User: Which surface of the bacterial DUF1330 domain-containing protein does this nanobody cover?

Target: MRIAMSESATLVVTGTPNPNEMESIQGYLQGVMPLLLGAGGKLVKRLKVENVLHGTPSGMAMVMDFDSVEAITTMFASEQYTALIPMRDKGFSAMNILVTRNM

Starting nanobody: QVQLQESGGGLVQPGGSLRLSCAASGFTLLPLFDSWVRQAPGEGREWVSYIIWIIDTTYYADSVKGRFTIARDNVKNTLYLLMDSLKSDDTAVYYCARDPVTRGPSGTPKSEQVWGQGTQVTVSS

Backbone model:
């Protein structure tokens, strides 16, 4: 039985696009979305933040399911993802990237 | 292969309105980034408006805010630019640019920007 060796995982991303950095937003999405899909990610929800009741402002959230935590962490550790970091940091004024499990 | 077909340009008097259309054909996994870009004679390209699909958020250049509206029709797979209160400064070739995720030859997901051929908008009395 392999359940103890791998467990489904959920990626939760929150972020705030910097609209003055359209080219960096575009380049980041062009790179990262194929990597997420290629790692087996399945889009669950894309969410627009309607209001922030408390905490650090964010404009959006995205939820994707994966077969394992390793699928997520291996992709984010890859050279292909690392090359996108300058565009991520320029195109988004804030971003949280969370690897979670169902309880 | 994704291909874009633009239409709706033309000659219009100041104060008039136009609707530009950009129909996409071909298979896509996800849209990512849809935009309109214009280029006036002798000028560089200027981003007019864009949609970030993942957050469904639209942005406009200051020069067109309140006058132009970007919209997407998912059933027709068509991007629109609704242009109101047109001014002579809006005279330009307008290009549609879209960033679909598709499958490469090996089946690996990829994204490449696709451009339309452009449509002329002329605002003149």

Expert: It covers a largely hydrophobic patch where the target's helical residues, including Met22, Gln26, Gln30, Met33 and Leu37, adjoin strands carrying Pro17, Leu43, Arg46, Met60 and Met62. Numbering is sequential along each chain, with no antibody scheme. All structures and effects on binding are computed, not measured. Each variant is compared with its parent, the best design so far.

User: What does I52R/Y59R do in CDR2?

Expert: It ranks far lower. Ile52 rests against target Pro17 and Ile25, and Tyr59 against target Pro19. Two charges probably suit this nonpolar surface poorly, though the variant cannot be placed reliably.

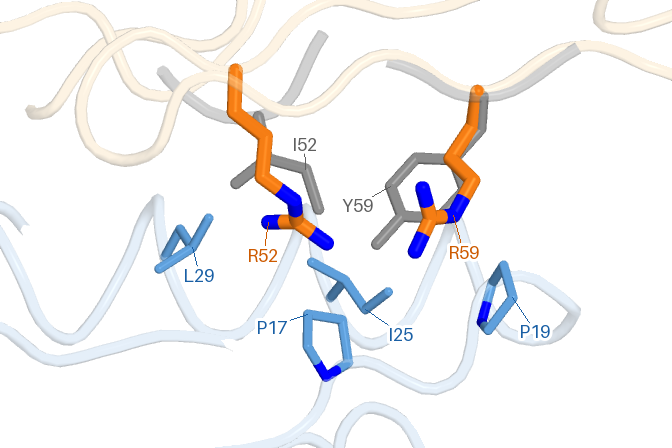
I52R/Y59R on the parent's pose near target Pro17, Pro19 and Ile25, with old side chains gray, new ones orange and target residues blue. These views use one predicted model apiece and draw its polar contacts as dashes; the discussion ignores those that don't recur across predictions.

User: And L30W/W53E?

Expert: This is predicted to be very harmful. In the parent, CDR1's Leu30 touches target Leu37, while Trp53 lies against target Leu43 and Arg46. No dependable structure emerges to separate added bulk from added charge.

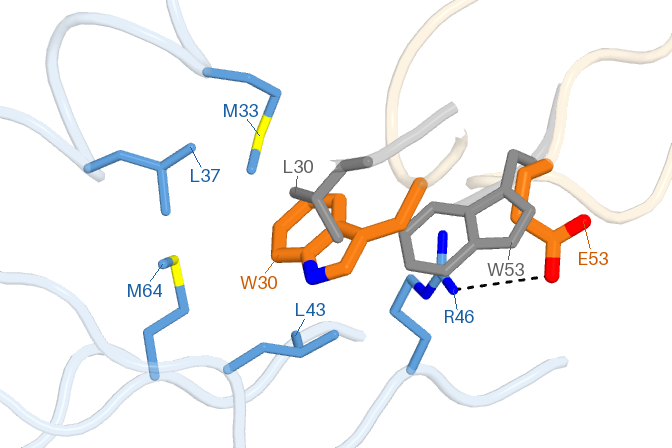
L30W/W53E near target Leu37, Leu43 and Arg46.

User: What about L30R/F33Y/I54P?

Expert: It is predicted to weaken binding greatly, and its placement is uncertain. The substitutions alter contacts with target Leu37, with Met22 and Gln26, and with the strands, respectively. Proline may also distort CDR2.

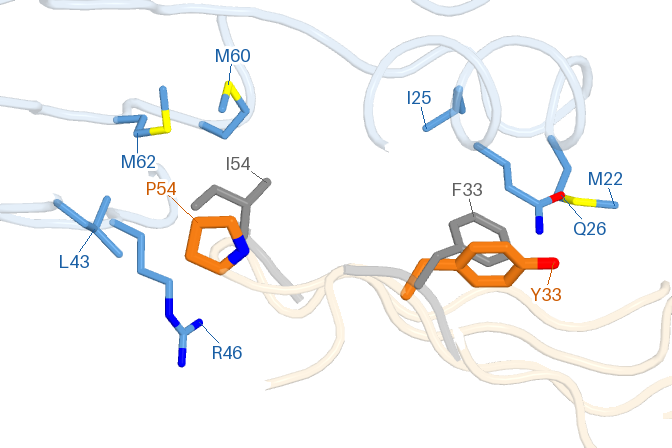
I54P and F33Y on the parent's pose near target Met22, Gln26, Leu43 and Met62.

User: How does I54L/T57L fare?

Expert: It ranks higher and becomes the parent. Leu54 keeps target Leu43 and Met62 and trades Arg46 for Met33. Thr57 only grazes target Lys48, whereas Leu57 meets target Pro19, which binder Tyr59 releases. Binder Asp56 gains a salt bridge to that lysine. Either substitution could be responsible.

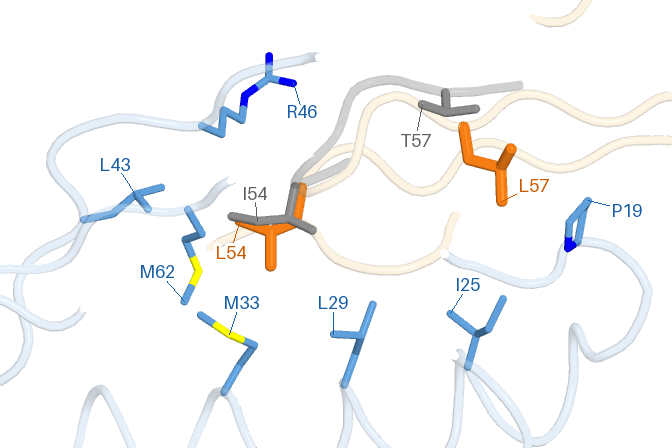
I54L/T57L near target Pro19, Met33, Leu43 and Met62.

User: What comes of W53Y/D56Q?

Expert: It is predicted to be damaging. Tyr53 hydrogen-bonds to target Arg46 but gives up Leu43. Gln56 leans on that arginine in place of bridging to target Lys48, a plausible cost of removing the charge.

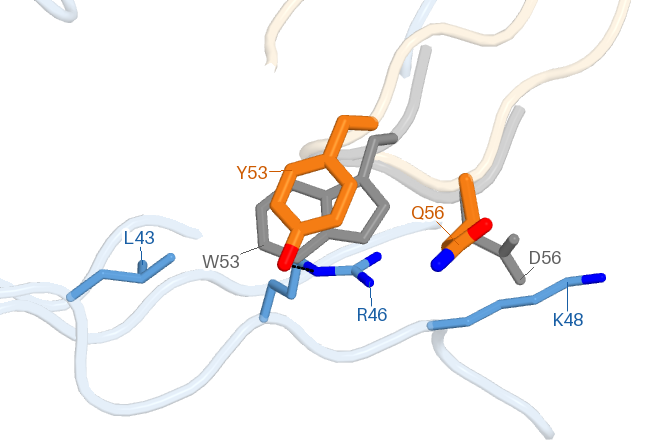
W53Y/D56Q near target Leu43, Arg46 and Lys48.

User: And I55P/L57M/V101Y?

Expert: This ranks much lower, with no trustworthy pose. The parent's Ile55 contacts target Pro17 and Met60, and CDR3's Val101 contacts target Pro34 and Leu37. A constrained backbone or a bulky ring might disrupt these, but Met57 may contribute too.

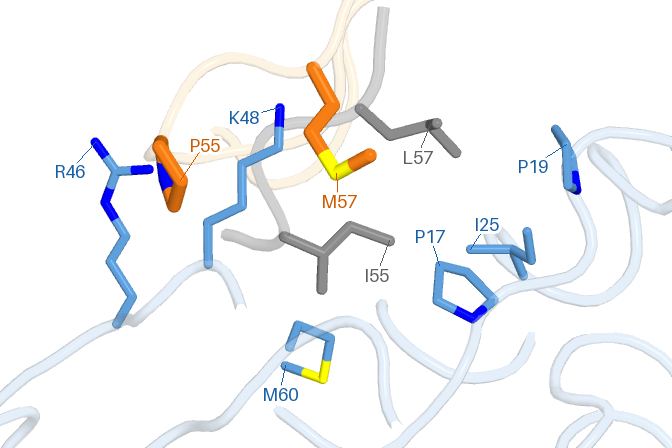
I55P and L57M on the parent's pose near target Pro17, Pro19 and Met60.

User: What does L29D/Q113G do?

Expert: It is predicted to weaken binding. Binder Leu29 touches target Leu37, and Gln113 skims target Gln26 and Gln30; neither replacement holds a contact. The nanobody shifts, perhaps because aspartate makes a poor partner for leucine.

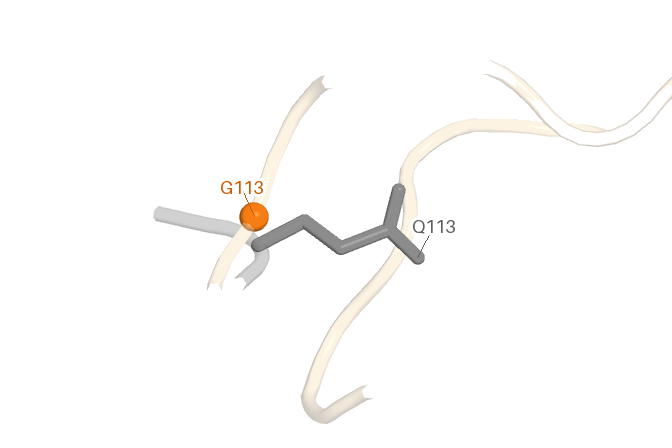
Q113G, with the parent laid onto the new pose and no target residue near enough to draw.

User: How about L29F/K110E?

Expert: The variant ranks lower. Phe29 loses target Leu37, while position 110 only brushes target Pro34 with either charge. Hydrophobicity alone may be insufficient at binder position 29.

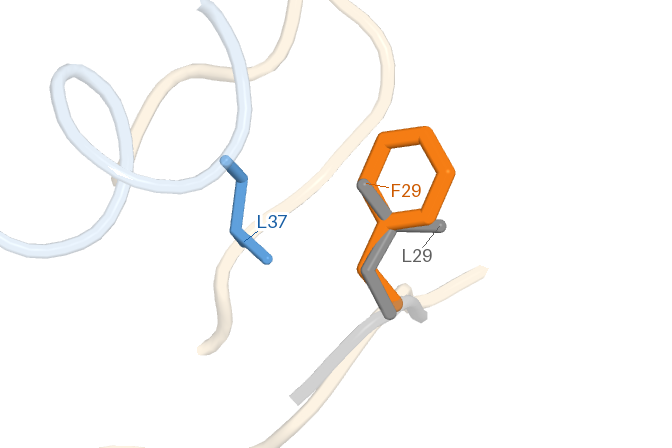
L29F near target Leu37.

User: And L32Y/D99H?

Expert: It is predicted to be highly damaging. Tyr32 retains target Met33. His99 hydrogen-bonds to target Gln26 but lacks aspartate's bond to Gln30, and binder Val101 leaves target Pro34. These modest changes do not fully explain the drop.

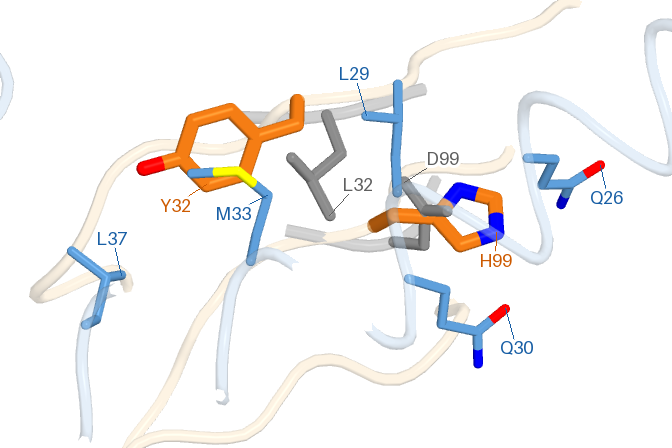
L32Y/D99H near target Gln26, Gln30 and Met33.

User: What happens with W53E/L54I/K110V?

Expert: It ranks lower. Glu53 keeps only the backbone hydrogen bond to target Arg46, and Val110 remains peripheral. Neither Glu53 nor Ile54 reaches target Leu43, which may account for the loss.

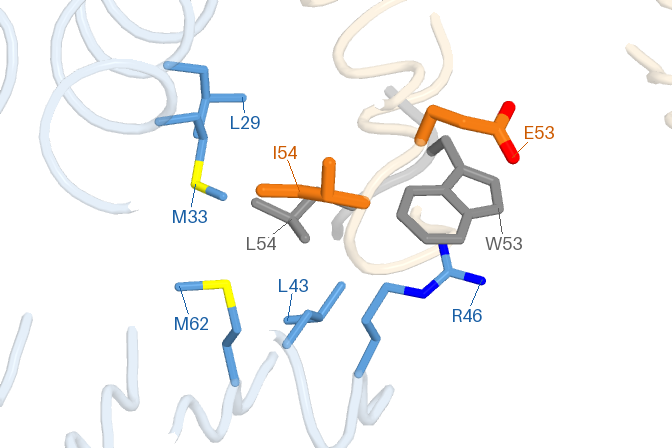
L54I and W53E near target Met33, Leu43, Arg46 and Met62.

User: And F33Q/I55L?

Expert: This pair is predicted to be helpful and is carried forward. Gln33 gives up phenylalanine's contact with target Met22 but hydrogen-bonds to target Gln26. Leu55 keeps target Pro17 and Met60 and adds target Leu29 and Phe92, suggesting that branching farther from the backbone fills this hydrophobic area better. The gain comes despite binder Tyr50 and Leu57 losing target Pro19.

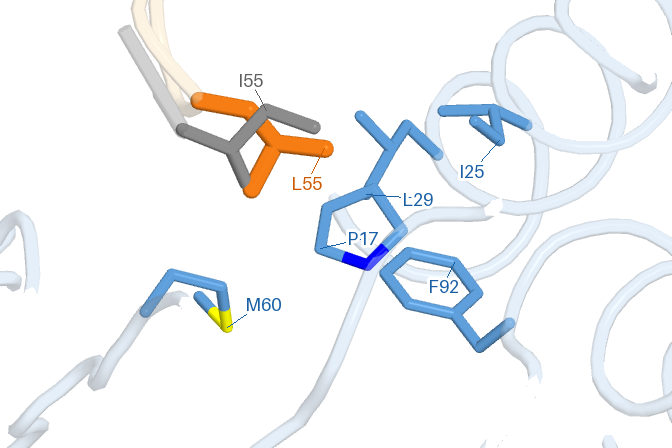
I55L near target Pro17, Leu29, Met60 and Phe92.

User: What about Q33R/I52L/S111A?

Expert: It is predicted to strengthen binding, making it the new parent. Arg33 lies against target Gln26 without the hydrogen bond, and Leu52 retains target Met22, Ile25 and Gln26. Ala111 settles onto target Gln30, which serine hardly reaches. A closer fit is plausible, but no single substitution can take the credit.

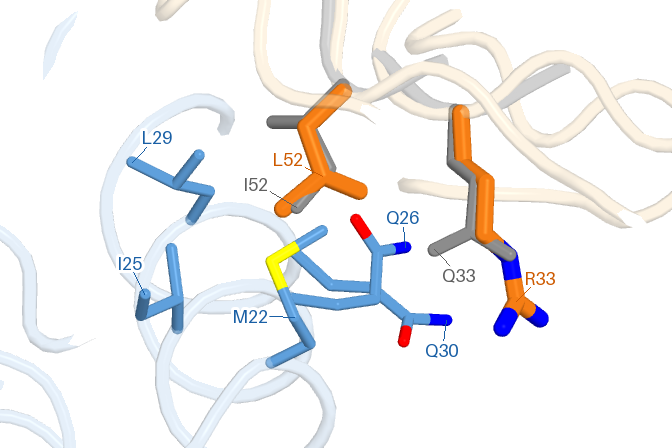
I52L and Q33R near target Met22, Ile25 and Gln26.

User: How does L52F/V101W do?

Expert: It ranks far lower. Phe52 adds target Leu29, while Trp101 abandons target Pro34 and Leu37 for Leu29 and Met33. Binder Leu30 and Leu32 both lose that methionine, so the larger rings may crowd out their neighbours.

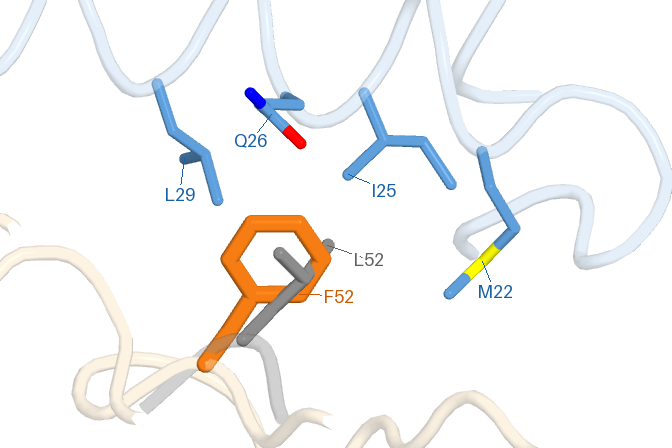
L52F near target Met22, Ile25, Gln26 and Leu29.

User: And L32F/Y50L/W53Y?

Expert: The combination is predicted to be very harmful. Leu50 still meets target Met22, but Phe32 loses target Met33 and Tyr53 has no lasting contact. The nanobody shifts, apparently loosening CDR2's hold on target Ile25 and Leu43.

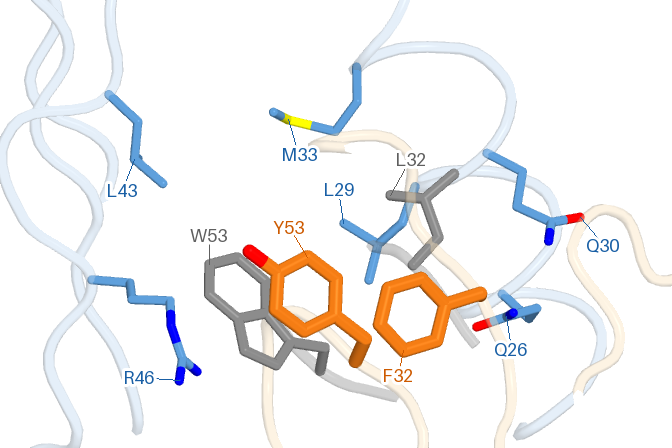
L32F and W53Y near target Gln30, Met33, Leu43 and Arg46.

User: What does L30V/W53V/T58I do?

Expert: It is predicted to be tolerated, ranking about level, so the parent stays. Val30 preserves contact with target Met33 and Leu37, and position 58 remains marginal. Val53 sheds tryptophan's packing but keeps the backbone bond to target Arg46, suggesting that the ring is dispensable in this combination.

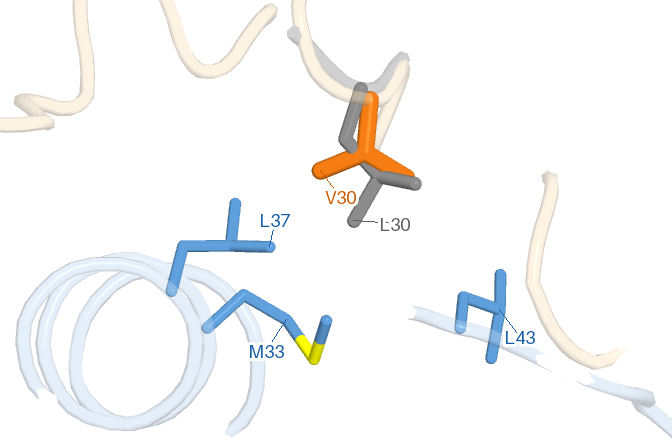
L30V near target Met33, Leu37 and Leu43.

User: How about R33F/L54I/L55I?

Expert: It is predicted to weaken binding sharply. Phe33 still touches target Gln26. However, Ile54 keeps only target Met33, losing Leu29, Leu43, Arg46 and Met62, and Ile55 exchanges target Leu29 and Phe92 for Pro17. Leucine and isoleucine are isomers, so this points to shape.

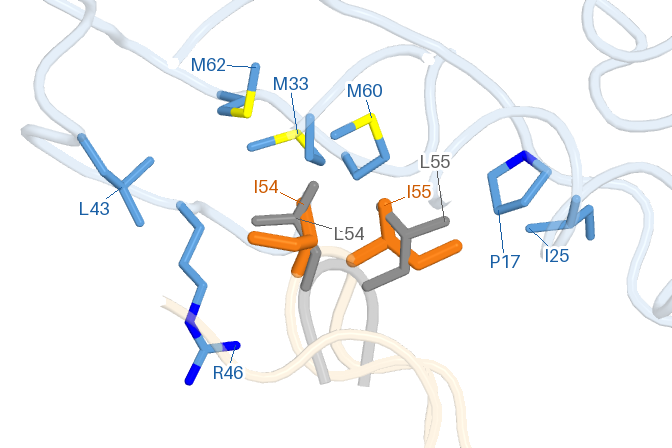
L54I and L55I near target Pro17, Met33, Leu43 and Met60.

User: And W53Y/L55M/L57V?

Expert: It ranks much lower. Met55 adds target Pro17 and Ile25, but Tyr53 loses target Leu43 and Val57 loses target Pro17. Binder Leu52 also leaves target Ile25, and Leu54 leaves target Leu43 and Met62. One residue's wider reach may come at its neighbours' expense.

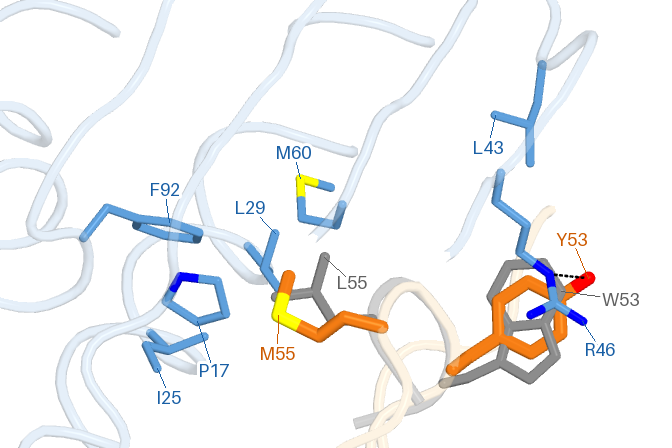
L55M and W53Y near target Pro17, Ile25, Leu43 and Arg46.

User: Which design is best overall?

Expert: The one carrying F33R/I52L/I54L/I55L/T57L/S111A. It ranks far higher than the start and has a confidently predicted interface.

Its sequence: QVQLQESGGGLVQPGGSLRLSCAASGFTLLPLRDSWVRQAPGEGREWVSYILWLLDLTYYADSVKGRFTIARDNVKNTLYLLMDSLKSDDTAVYYCARDPVTRGPSGTPKAEQVWGQGTQVTVSS

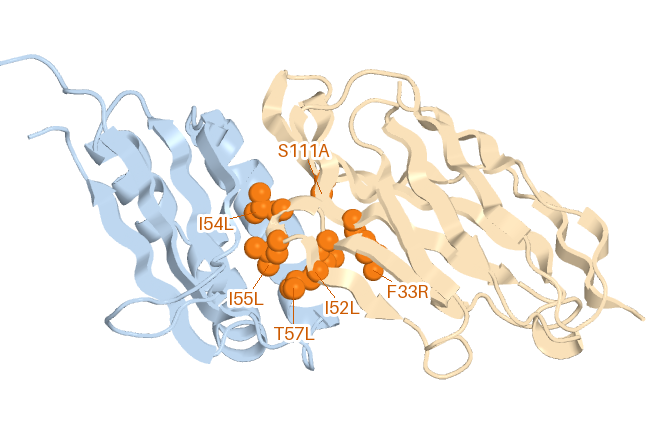
The final complex, with the target pale blue, the binder pale orange and side chains that differ from the start as orange spheres.

User: What does this target want from a binder?

Expert: The predictions favor a cluster of leucines in CDR2: Leu52 against target Met22 and Ile25, Leu54 between target Met33 and the strands, Leu55 against target Leu29, Met60 and Phe92, and Leu57 against target Pro17 and Met22. Position 53 offers a backbone hydrogen bond to target Arg46, with either tryptophan or valine.

Around this cluster, they favor moderately sized nonpolar side chains at binder positions 29, 30, 32, 101 and 109, covering target Met33, Pro34 and Leu37. Binder Arg33 and Ala111 meet target Gln26 and Gln30, and Asp56 and Asp99 are retained.

They disfavor variants with aromatic rings at binder positions 29, 30, 32, 52 or 101, charges at 29, 30 or 52, tyrosine or glutamate at 53, and proline or a return to isoleucine at 54 or 55. Because the substitutions come in groups, each of these preferences is an inference.